Q: What chemical problem does this site on a bacterial MaoC family dehydratase pose?

A: Its strands and loops mix charged side chains with prolines, valines and exposed backbone. A binder must cover the nonpolar patches while giving polar groups partners to replace the water it displaces. All structures and binding effects here are computed predictions, not measurements.

Q: The target sequence is: MARVQFQTIDELRGHIGEEIAVGNWAAVTQDQINLFAEATGDYQWIHLDRQRAAAESPYGTTVAHGFLTLSMIPRFMEETVAFPPAKMSVNYGLNRVRFAAPVPAGSKIRPRVTLRDVKDIAGGAQIYWRVVIEVEGSEKPACVAETISLFYFR

The starting minibinder, our first baseline, is: SSSSVDDYWRDDGMAEIISLSMKALALFRKWDGKDKKLARKIRKLLDKVIKRAKKVGDTLIEKNAKRVKAKLN

In silico complex, binder last:
Amino acid sequence: MARVQFQTIDELRGHIGEEIAVGNWAAVTQDQINLFAEATGDYQWIHLDRQRAAAESPYGTTVAHGFLTLSMIPRFMEETVAFPPAKMSVNYGLNRVRFAAPVPAGSKIRPRVTLRDVKDIAGGAQIYWRVVIEVEGSEKPACVAETISLFYFR
Amino acid sequence: SSSSVDDYWRDDGMAEIISLSMKALALFRKWDGKDKKLARKIRKLLDKVIKRAKKVGDTLIEKNAKRVKAKLN
């Protein structure tokens, strides 16, 4: 478990520009892909139809939605980096996202987390991340995202 | 700084690789297993897909293109 603990937000400021954590591998299963399709209404055959993907997809297999991979970032952040207890955290936004490689069903992915910046706000902090989602056995990442989190402590 | 993550914000030729692969697969689905002229056309397209996929590091498309090429004999 590669979890990294910070005692204060000020401690975090000393790591601006650094890769601060690498998370654990997590499988992306066909069942998860099916559930994401149901949740979003994105039922495209490249994600769901194994036989058609084998015959017609350039990838030759079903692949996760790029947005499923992106949507796992909050889980990855919670599992990978620990702060002092916050009353609330908010996914404020994304500045850039690129889906550089597909994630075949059943593949394992993990986050690499770089701290880009930390900014004070009333009652908390606004934290700028770069998250690179790696695919096991691939040099190209599934996702590169510049994300922004808000943390409120009181 | 500019050598790793920043490279992923640029176009990498994947759109053309995907298009070529889809064309090859569509022709392969029409192939009767005997038409040598069509087999040569499919092989030429797959060779191009394999070369370009390898250059950009897309191992999944490279692997699938090789799998289909092997069926051409």

What happens with Leu60Val and Ile61Asp in the binder's fourth helix?

A: Leu60 rests against the target's Tyr59, Thr61, Pro102 and Pro104, and Ile61 against its Pro58 and Tyr59. This mutant is far less likely to bind, by the model, and has no reliable placement on the target. Shortening one hydrophobic side chain and charging its neighbour probably spoils the fit to these rings.

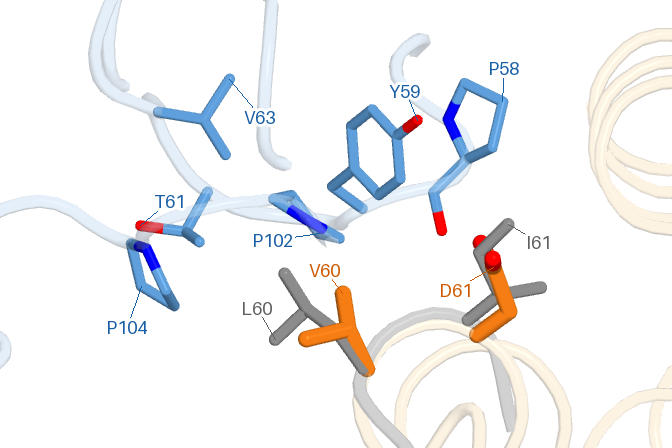
Leu60Val and Ile61Asp overlaid on the earlier pose near target Pro58, Tyr59, Pro102 and Pro104, with old side chains gray, new ones orange and target residues blue. Each close-up shows one of several predicted models, with close polar atoms joined by dashes; the text follows the consensus of the predictions, so the two can differ.

Q: What about Tyr8Leu, Met14Gln and Asp58Leu?

A: Tyr8, in the first helix, lies on the target's Pro141 and Val144. Met14 only grazes target Lys140, and Asp58 has glancing contact with target Tyr59, Pro102 and Lys140. The combination is predicted to improve binding and becomes the baseline. Leu8 keeps the same partners, Gln14 hydrogen-bonds to the target's Ala100 backbone, and Leu58 leans on Lys140. Binder Arg29 also gains a hydrogen bond to the target's Ala55 backbone. Any of these could contribute.

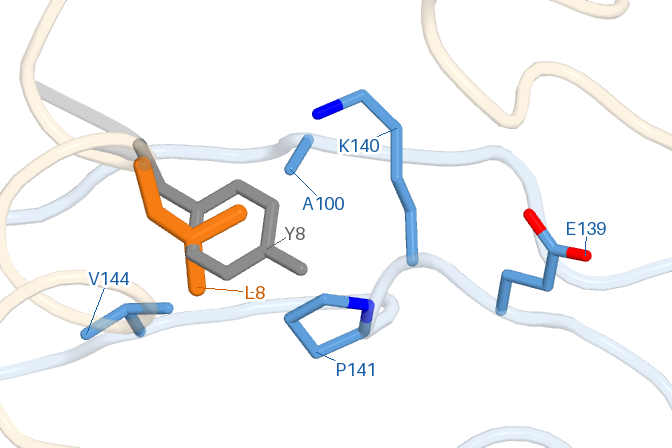
Tyr8Leu beside target Pro141 and Val144.

Q: And Leu8Tyr with Leu25Asp and Leu60Thr?

A: Leu8 covers target Pro141 and Val144, Leu25 in the second helix meets target Glu56, and Leu60 sits in the patch around target Tyr59. The mutant comes out behind in the prediction. Tyr8 adds target Val132, but Asp25 hardly reaches the surface and Thr60 loses target Thr61 and Pro104. Binder Arg29 loses its hydrogen bond, and Ile61 slips off target Pro58. Thinner nonpolar packing is a plausible cause.

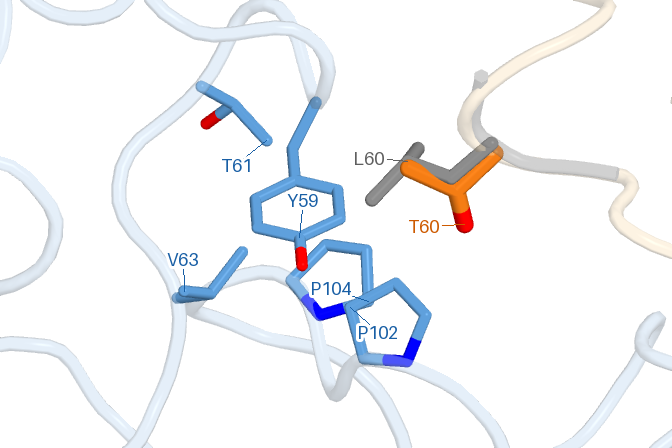
Leu60Thr near target Tyr59, Thr61, Pro102 and Pro104.

Q: What does Arg29His do alone?

A: Arg29, in the second helix, bonds to the target's Ala55 backbone and lies along its Glu56. Histidine is predicted to bind worse. It retains the hydrogen bond but packs against Ala55 instead, and binder Leu8 loses target Pro141. A long, positive side chain may suit the neighbouring glutamate better than a short, mostly neutral ring.

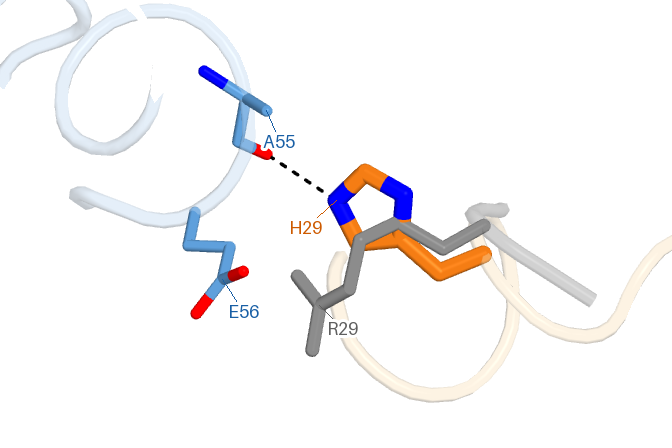
Arg29His beside target Ala55 and Glu56.

Q: How about Gln14Trp and Asn64Trp?

A: Gln14 bonds to the target's Ala100 backbone. Asn64, in the fourth helix, bonds to the backbone of target Ser57 and Pro58 and nestles against the loop through Gly60. The pair is predicted to impair binding severely, and no dependable pose emerges. Bulky indoles probably cannot reproduce the amides' close fit, though the two effects cannot be separated.

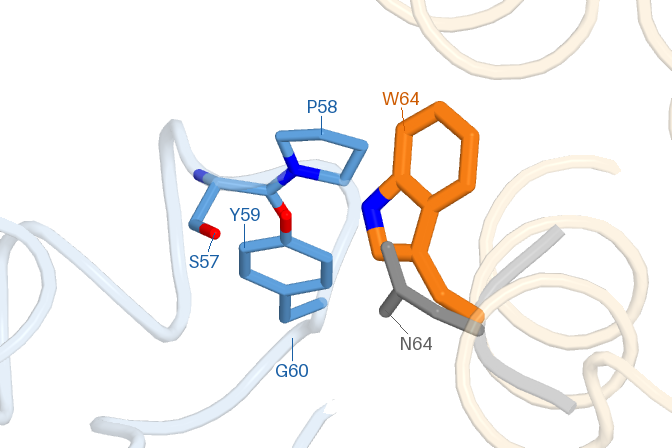
Asn64Trp at the target loop from Ser57 to Gly60.

Q: And Leu25Phe?

A: Leu25 touches the target's Glu56. With phenylalanine, the binder is less likely to bind, by the model. The ring settles on target Ser57 and Pro58 instead, and binder Arg29 loses its bond to target Ala55. Aspartate here also came with that loss, so leucine may have the size and shape to keep Arg29 in place.

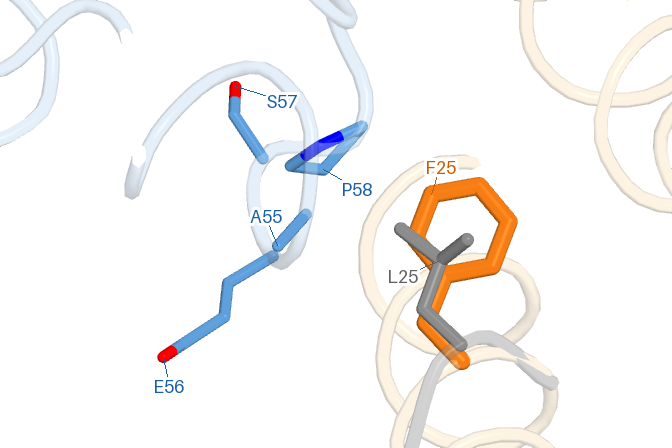
Leu25Phe near target Ala55, Glu56, Ser57 and Pro58.

Q: What follows from Ser19Glu and Thr59Asp?

A: Ser19, in the second helix, has no persistent target contact, while Thr59, in the fourth, skims the target loop from Gly137 to Glu139. This mutant comes out ahead in the prediction and is the new baseline. Asp59 hydrogen-bonds to target Ser138, and the backbone of binder Val56 now bonds to target Lys140. Those bonds may explain the gain, though Glu19, still without a steady partner, could help indirectly.

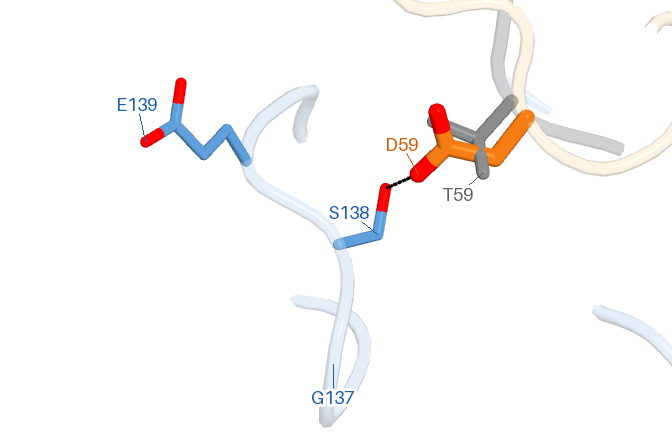
Thr59Asp beside target Gly137, Ser138 and Glu139.

Q: Suppose we combine Arg29Leu and Asn64Arg?

A: Both original residues bond to target backbone, Arg29 at Ala55 and Asn64 at Ser57 and Pro58. Predicted binding is much worse. Leu29 touches target Glu56 but cannot offer a side-chain hydrogen bond, and Arg64 bonds to the target's Ala54 and Ala55 backbone instead. Binder Leu25, Asp59 and Leu60 also lose contacts, suggesting that the relocated bonds are a poor substitute.

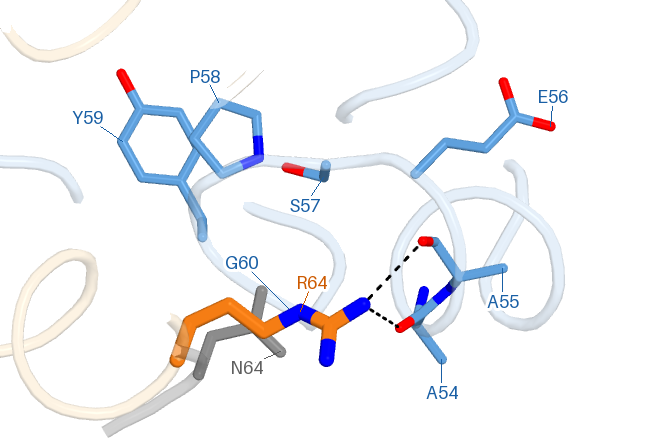
Asn64Arg along the target stretch from Ala54 to Gly60.

Q: What about Leu8Tyr by itself?

A: Leu8 sits on the target's Pro141 and Val144. Restoring tyrosine is predicted to impair binding. The ring keeps both partners and adds target Lys140, while binder Asp59 loses its bond to target Ser138. The larger residue may nudge the neighbouring interface out of position. Leucine therefore plausibly contributed to the earlier gain.

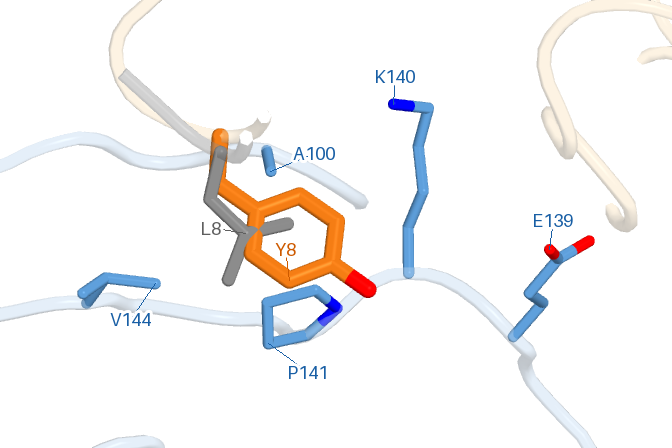
Leu8Tyr near target Lys140, Pro141 and Val144.

Q: And Arg10Leu with Asp12Glu, in the loop after the first helix?

A: In this baseline, Arg10 just brushes target Arg98, and Asp12 forms a salt bridge with target Lys140. The mutant falls far behind in the prediction. The new residues have much the same contacts, but binder Asp11 loses its salt bridge to Arg98, and binder Asp59 its bond to target Ser138. The loop's shape may matter as much as its charges.

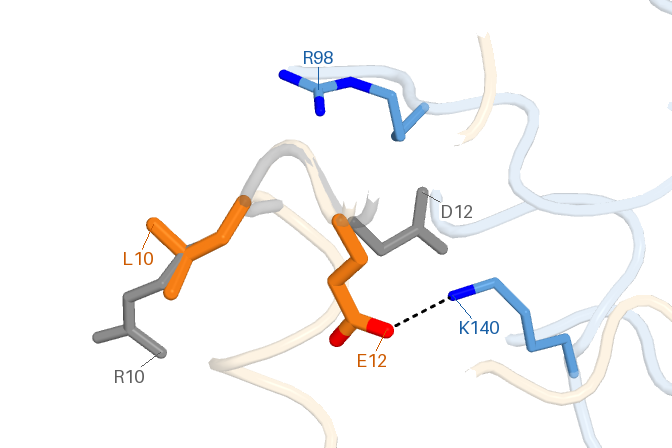
Arg10Leu and Asp12Glu with target Arg98 and Lys140.

Q: How do Leu8Phe and Leu60Met fare?

A: Leu8 covers target Pro141 and Val144, and Leu60 covers target Tyr59, Thr61, Pro102 and Pro104. By the model, the mutant is much less likely to bind. Phe8 adds target Lys140, Met60 trades Thr61 for target Val63, and binder Val5 gains target Val132, while Asp59 loses its hydrogen bond. Phenylalanine may crowd the site as tyrosine seems to, but the contacts hardly explain so large a drop.

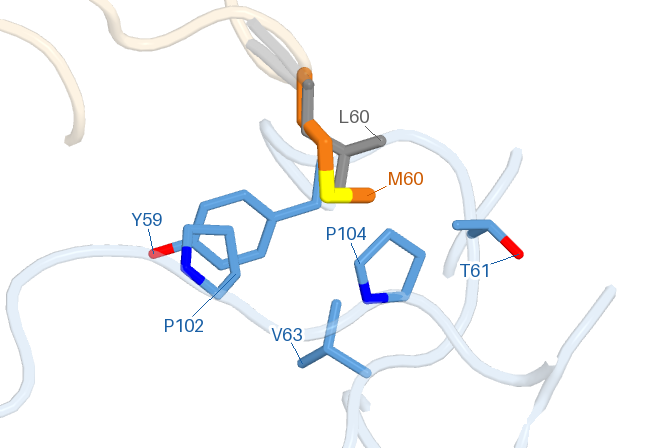
Leu60Met among target Tyr59, Thr61, Val63, Pro102 and Pro104.

Q: What of Trp9Tyr and Ile61Val?

A: Trp9, in the first helix, spans target Arg96, Val97, Arg98, Val144 and Glu146, with a backbone hydrogen bond to Arg98. Ile61 contacts target Pro58 and Tyr59. This pair is predicted to bind worse. Tyr9 misses Glu146, while Val61 keeps its partners. Binder Asp6 gains a salt bridge to Arg96 and Ile18 reaches Pro58 and Tyr59, but Leu58 and Asp59 lose contacts. The smaller side chains probably fill their sites less completely.

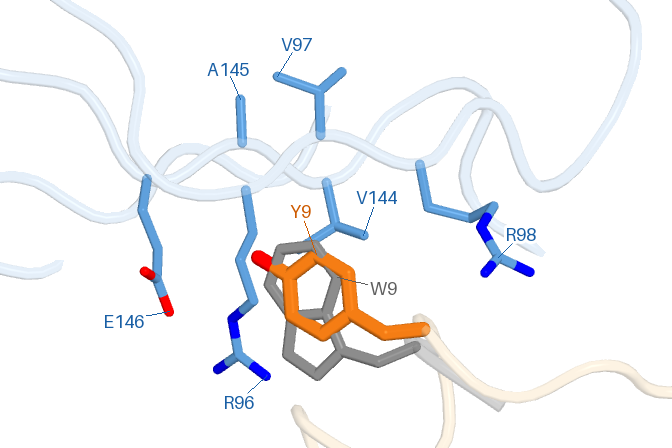
Trp9Tyr over target Arg96, Val97, Arg98, Val144 and Glu146.

Q: And Val5Lys, Trp9Phe and Asp12Tyr together?

A: Val5 rests on target Arg130, Trp9 covers the strands around target Val97, and Asp12 pairs with target Lys140. The prediction puts this mutant far behind. Lys5 brings positive charge near Arg130, Phe9 no longer packs against target Arg98, and Tyr12 touches Lys140 without a salt bridge. Binder Asp11, Gln14 and Arg29 lose polar contacts too. Charge repulsion and lost pairing probably compound each other.

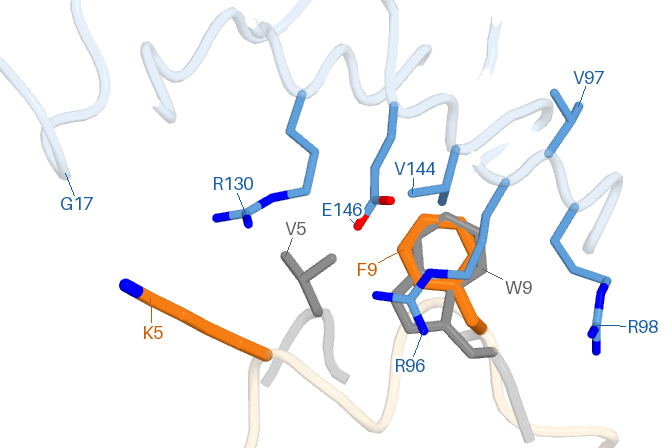
Trp9Phe and Val5Lys near target Arg96, Arg98, Arg130 and Val144.

Q: What happens with Asp11Gln and Val56Phe?

A: Asp11 forms a salt bridge with target Arg98, and Val56, in the third helix, bonds through its backbone to target Lys140. These mutations are predicted to impair binding greatly. Phe56 preserves the backbone bond, but Gln11 scarcely meets Arg98, and binder Asp59 lets go of target Ser138. The missing charge is a likely cause, although phenylalanine might also disturb the binder's own packing.

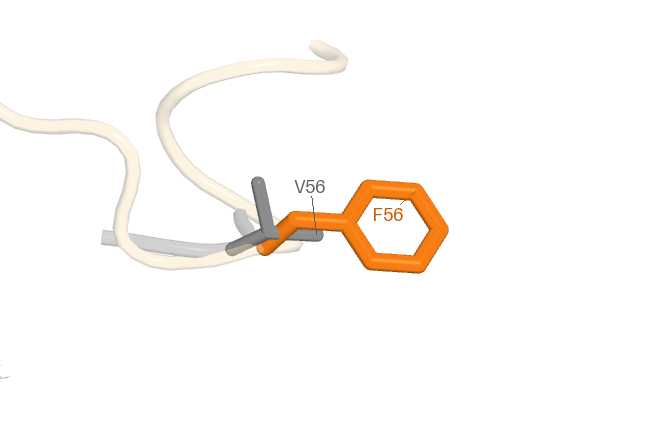
Val56Phe, with no target residue close enough to be drawn.

Q: What about Ser3Tyr?

A: Ser3, near the binder's N-terminus, has no lasting contact with the target. Tyrosine is predicted to bind better, and this mutant becomes the baseline. It lies against target Val132, Glu134 and Pro141 and hydrogen-bonds to Glu134. A ring with a hydroxyl seems well suited to a nonpolar patch bordered by a carboxylate.

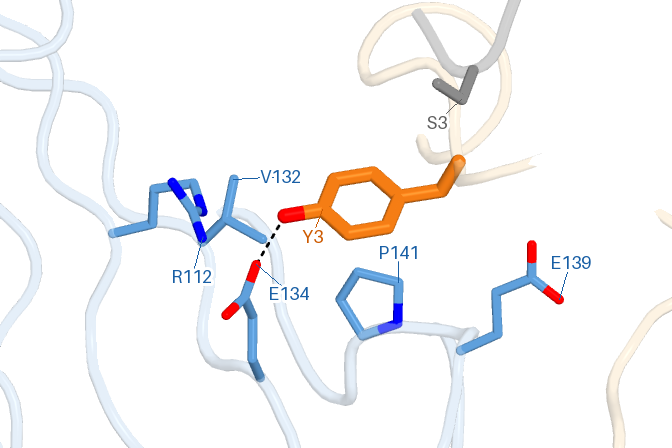
Ser3Tyr near target Val132, Glu134 and Pro141.

Q: And Tyr3Asn with Leu8Tyr and Ser21Ala?

A: Tyr3 holds the patch just described, Leu8 meets target Pro141 and Val144, and Ser21 touches target Pro58. The model makes binding far less likely. Tyr8 and Ala21 keep those partners, but Asn3 merely grazes target Arg130, and binder Asp11 loses its salt bridge. Giving up the ring at position 3 probably adds to the cost of tyrosine at position 8.

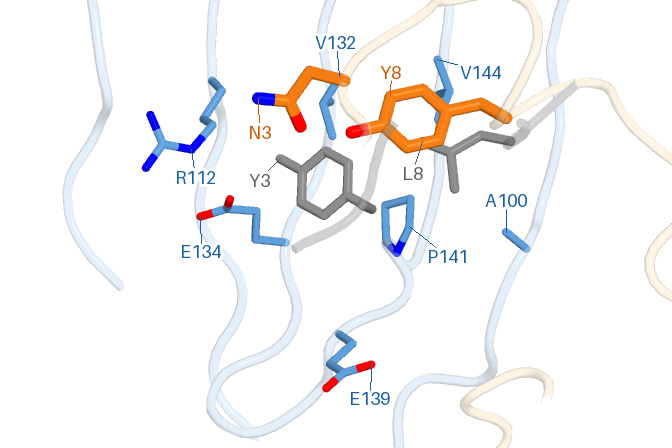
Leu8Tyr and Tyr3Asn near target Val132, Glu134, Pro141 and Val144.

Q: How about Leu8Ala, Arg10Gln and Leu60Val?

A: The leucines occupy their patches at target Pro141 and Tyr59, and Arg10 now makes a backbone hydrogen bond to target Arg98. The mutant comes out behind in the prediction. Ala8 retains only target Val144, Gln10 loses the bond, and Val60 loses target Thr61. Binder Tyr3 gains target Glu139 but gives up Val132 and its bond to Glu134. The shorter side chains probably leave gaps.

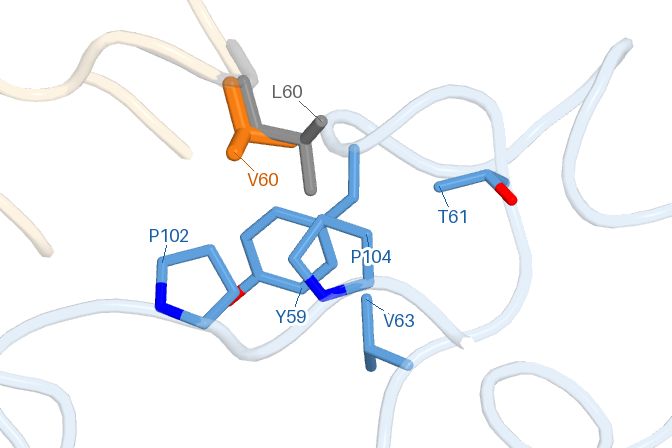
Leu60Val near target Tyr59, Thr61, Pro102 and Pro104.

Q: And Asp12Trp?

A: Asp12 makes the salt bridge to target Lys140. Tryptophan is predicted to impair binding. It lies against the lysine without pairing with its charge, and binder Gln14 loses its bond to target Ala100. Considering the tyrosine and glutamate mutants too, this position seems to favor a side chain both short and acidic.

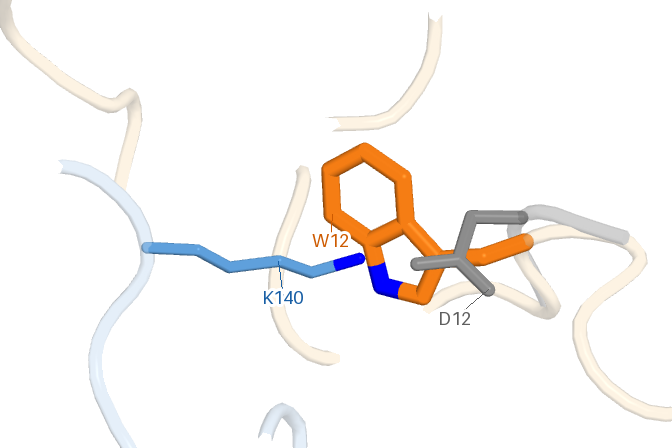
Asp12Trp beside target Lys140.

Q: Which design is best overall?

A: The one carrying Ser3Tyr, Tyr8Leu, Met14Gln, Ser19Glu, Asp58Leu and Thr59Asp. It is predicted to bind far better than the start, with a confidently modelled interface. Its sequence is: SSYSVDDLWRDDGQAEIIELSMKALALFRKWDGKDKKLARKIRKLLDKVIKRAKKVGLDLIEKNAKRVKAKLN

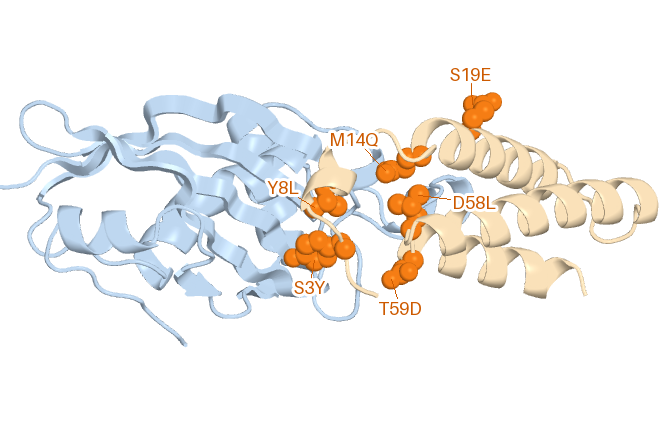
The final complex, with the target pale blue, the binder pale orange and side chains that differ from the start as orange spheres.

Q: So what does this target want from a binder?

A: The predictions favor closely fitted nonpolar side chains. On the target's strands and neighbouring Pro141, these are the binder's Tyr3, which also bonds to target Glu134, along with Val5, Leu8 and the broad ring of Trp9. Binder Leu60 and Ile61 cover the prolines around target Tyr59, and Leu25 lies against target Glu56.

They also favor aspartates at binder positions 11 and 12, facing target Arg98 and Lys140, and donors to exposed target backbone: Gln14 to Ala100, Arg29 to Ala55, Asn64 to Ser57 and Pro58, and Arg67 to Ala54, the last untested by mutation. The bond from binder Asp59 to target Ser138 looks less dependable, as it is not among the final design's contacts.

Single mutations argue against tyrosine at binder position 8, tryptophan at 12, phenylalanine at 25 and histidine at 29. Less certainly, since other mutations accompanied them, the predictions discourage smaller residues at 9, 60 and 61, bulky ones at 64, and positive charge near target Arg130.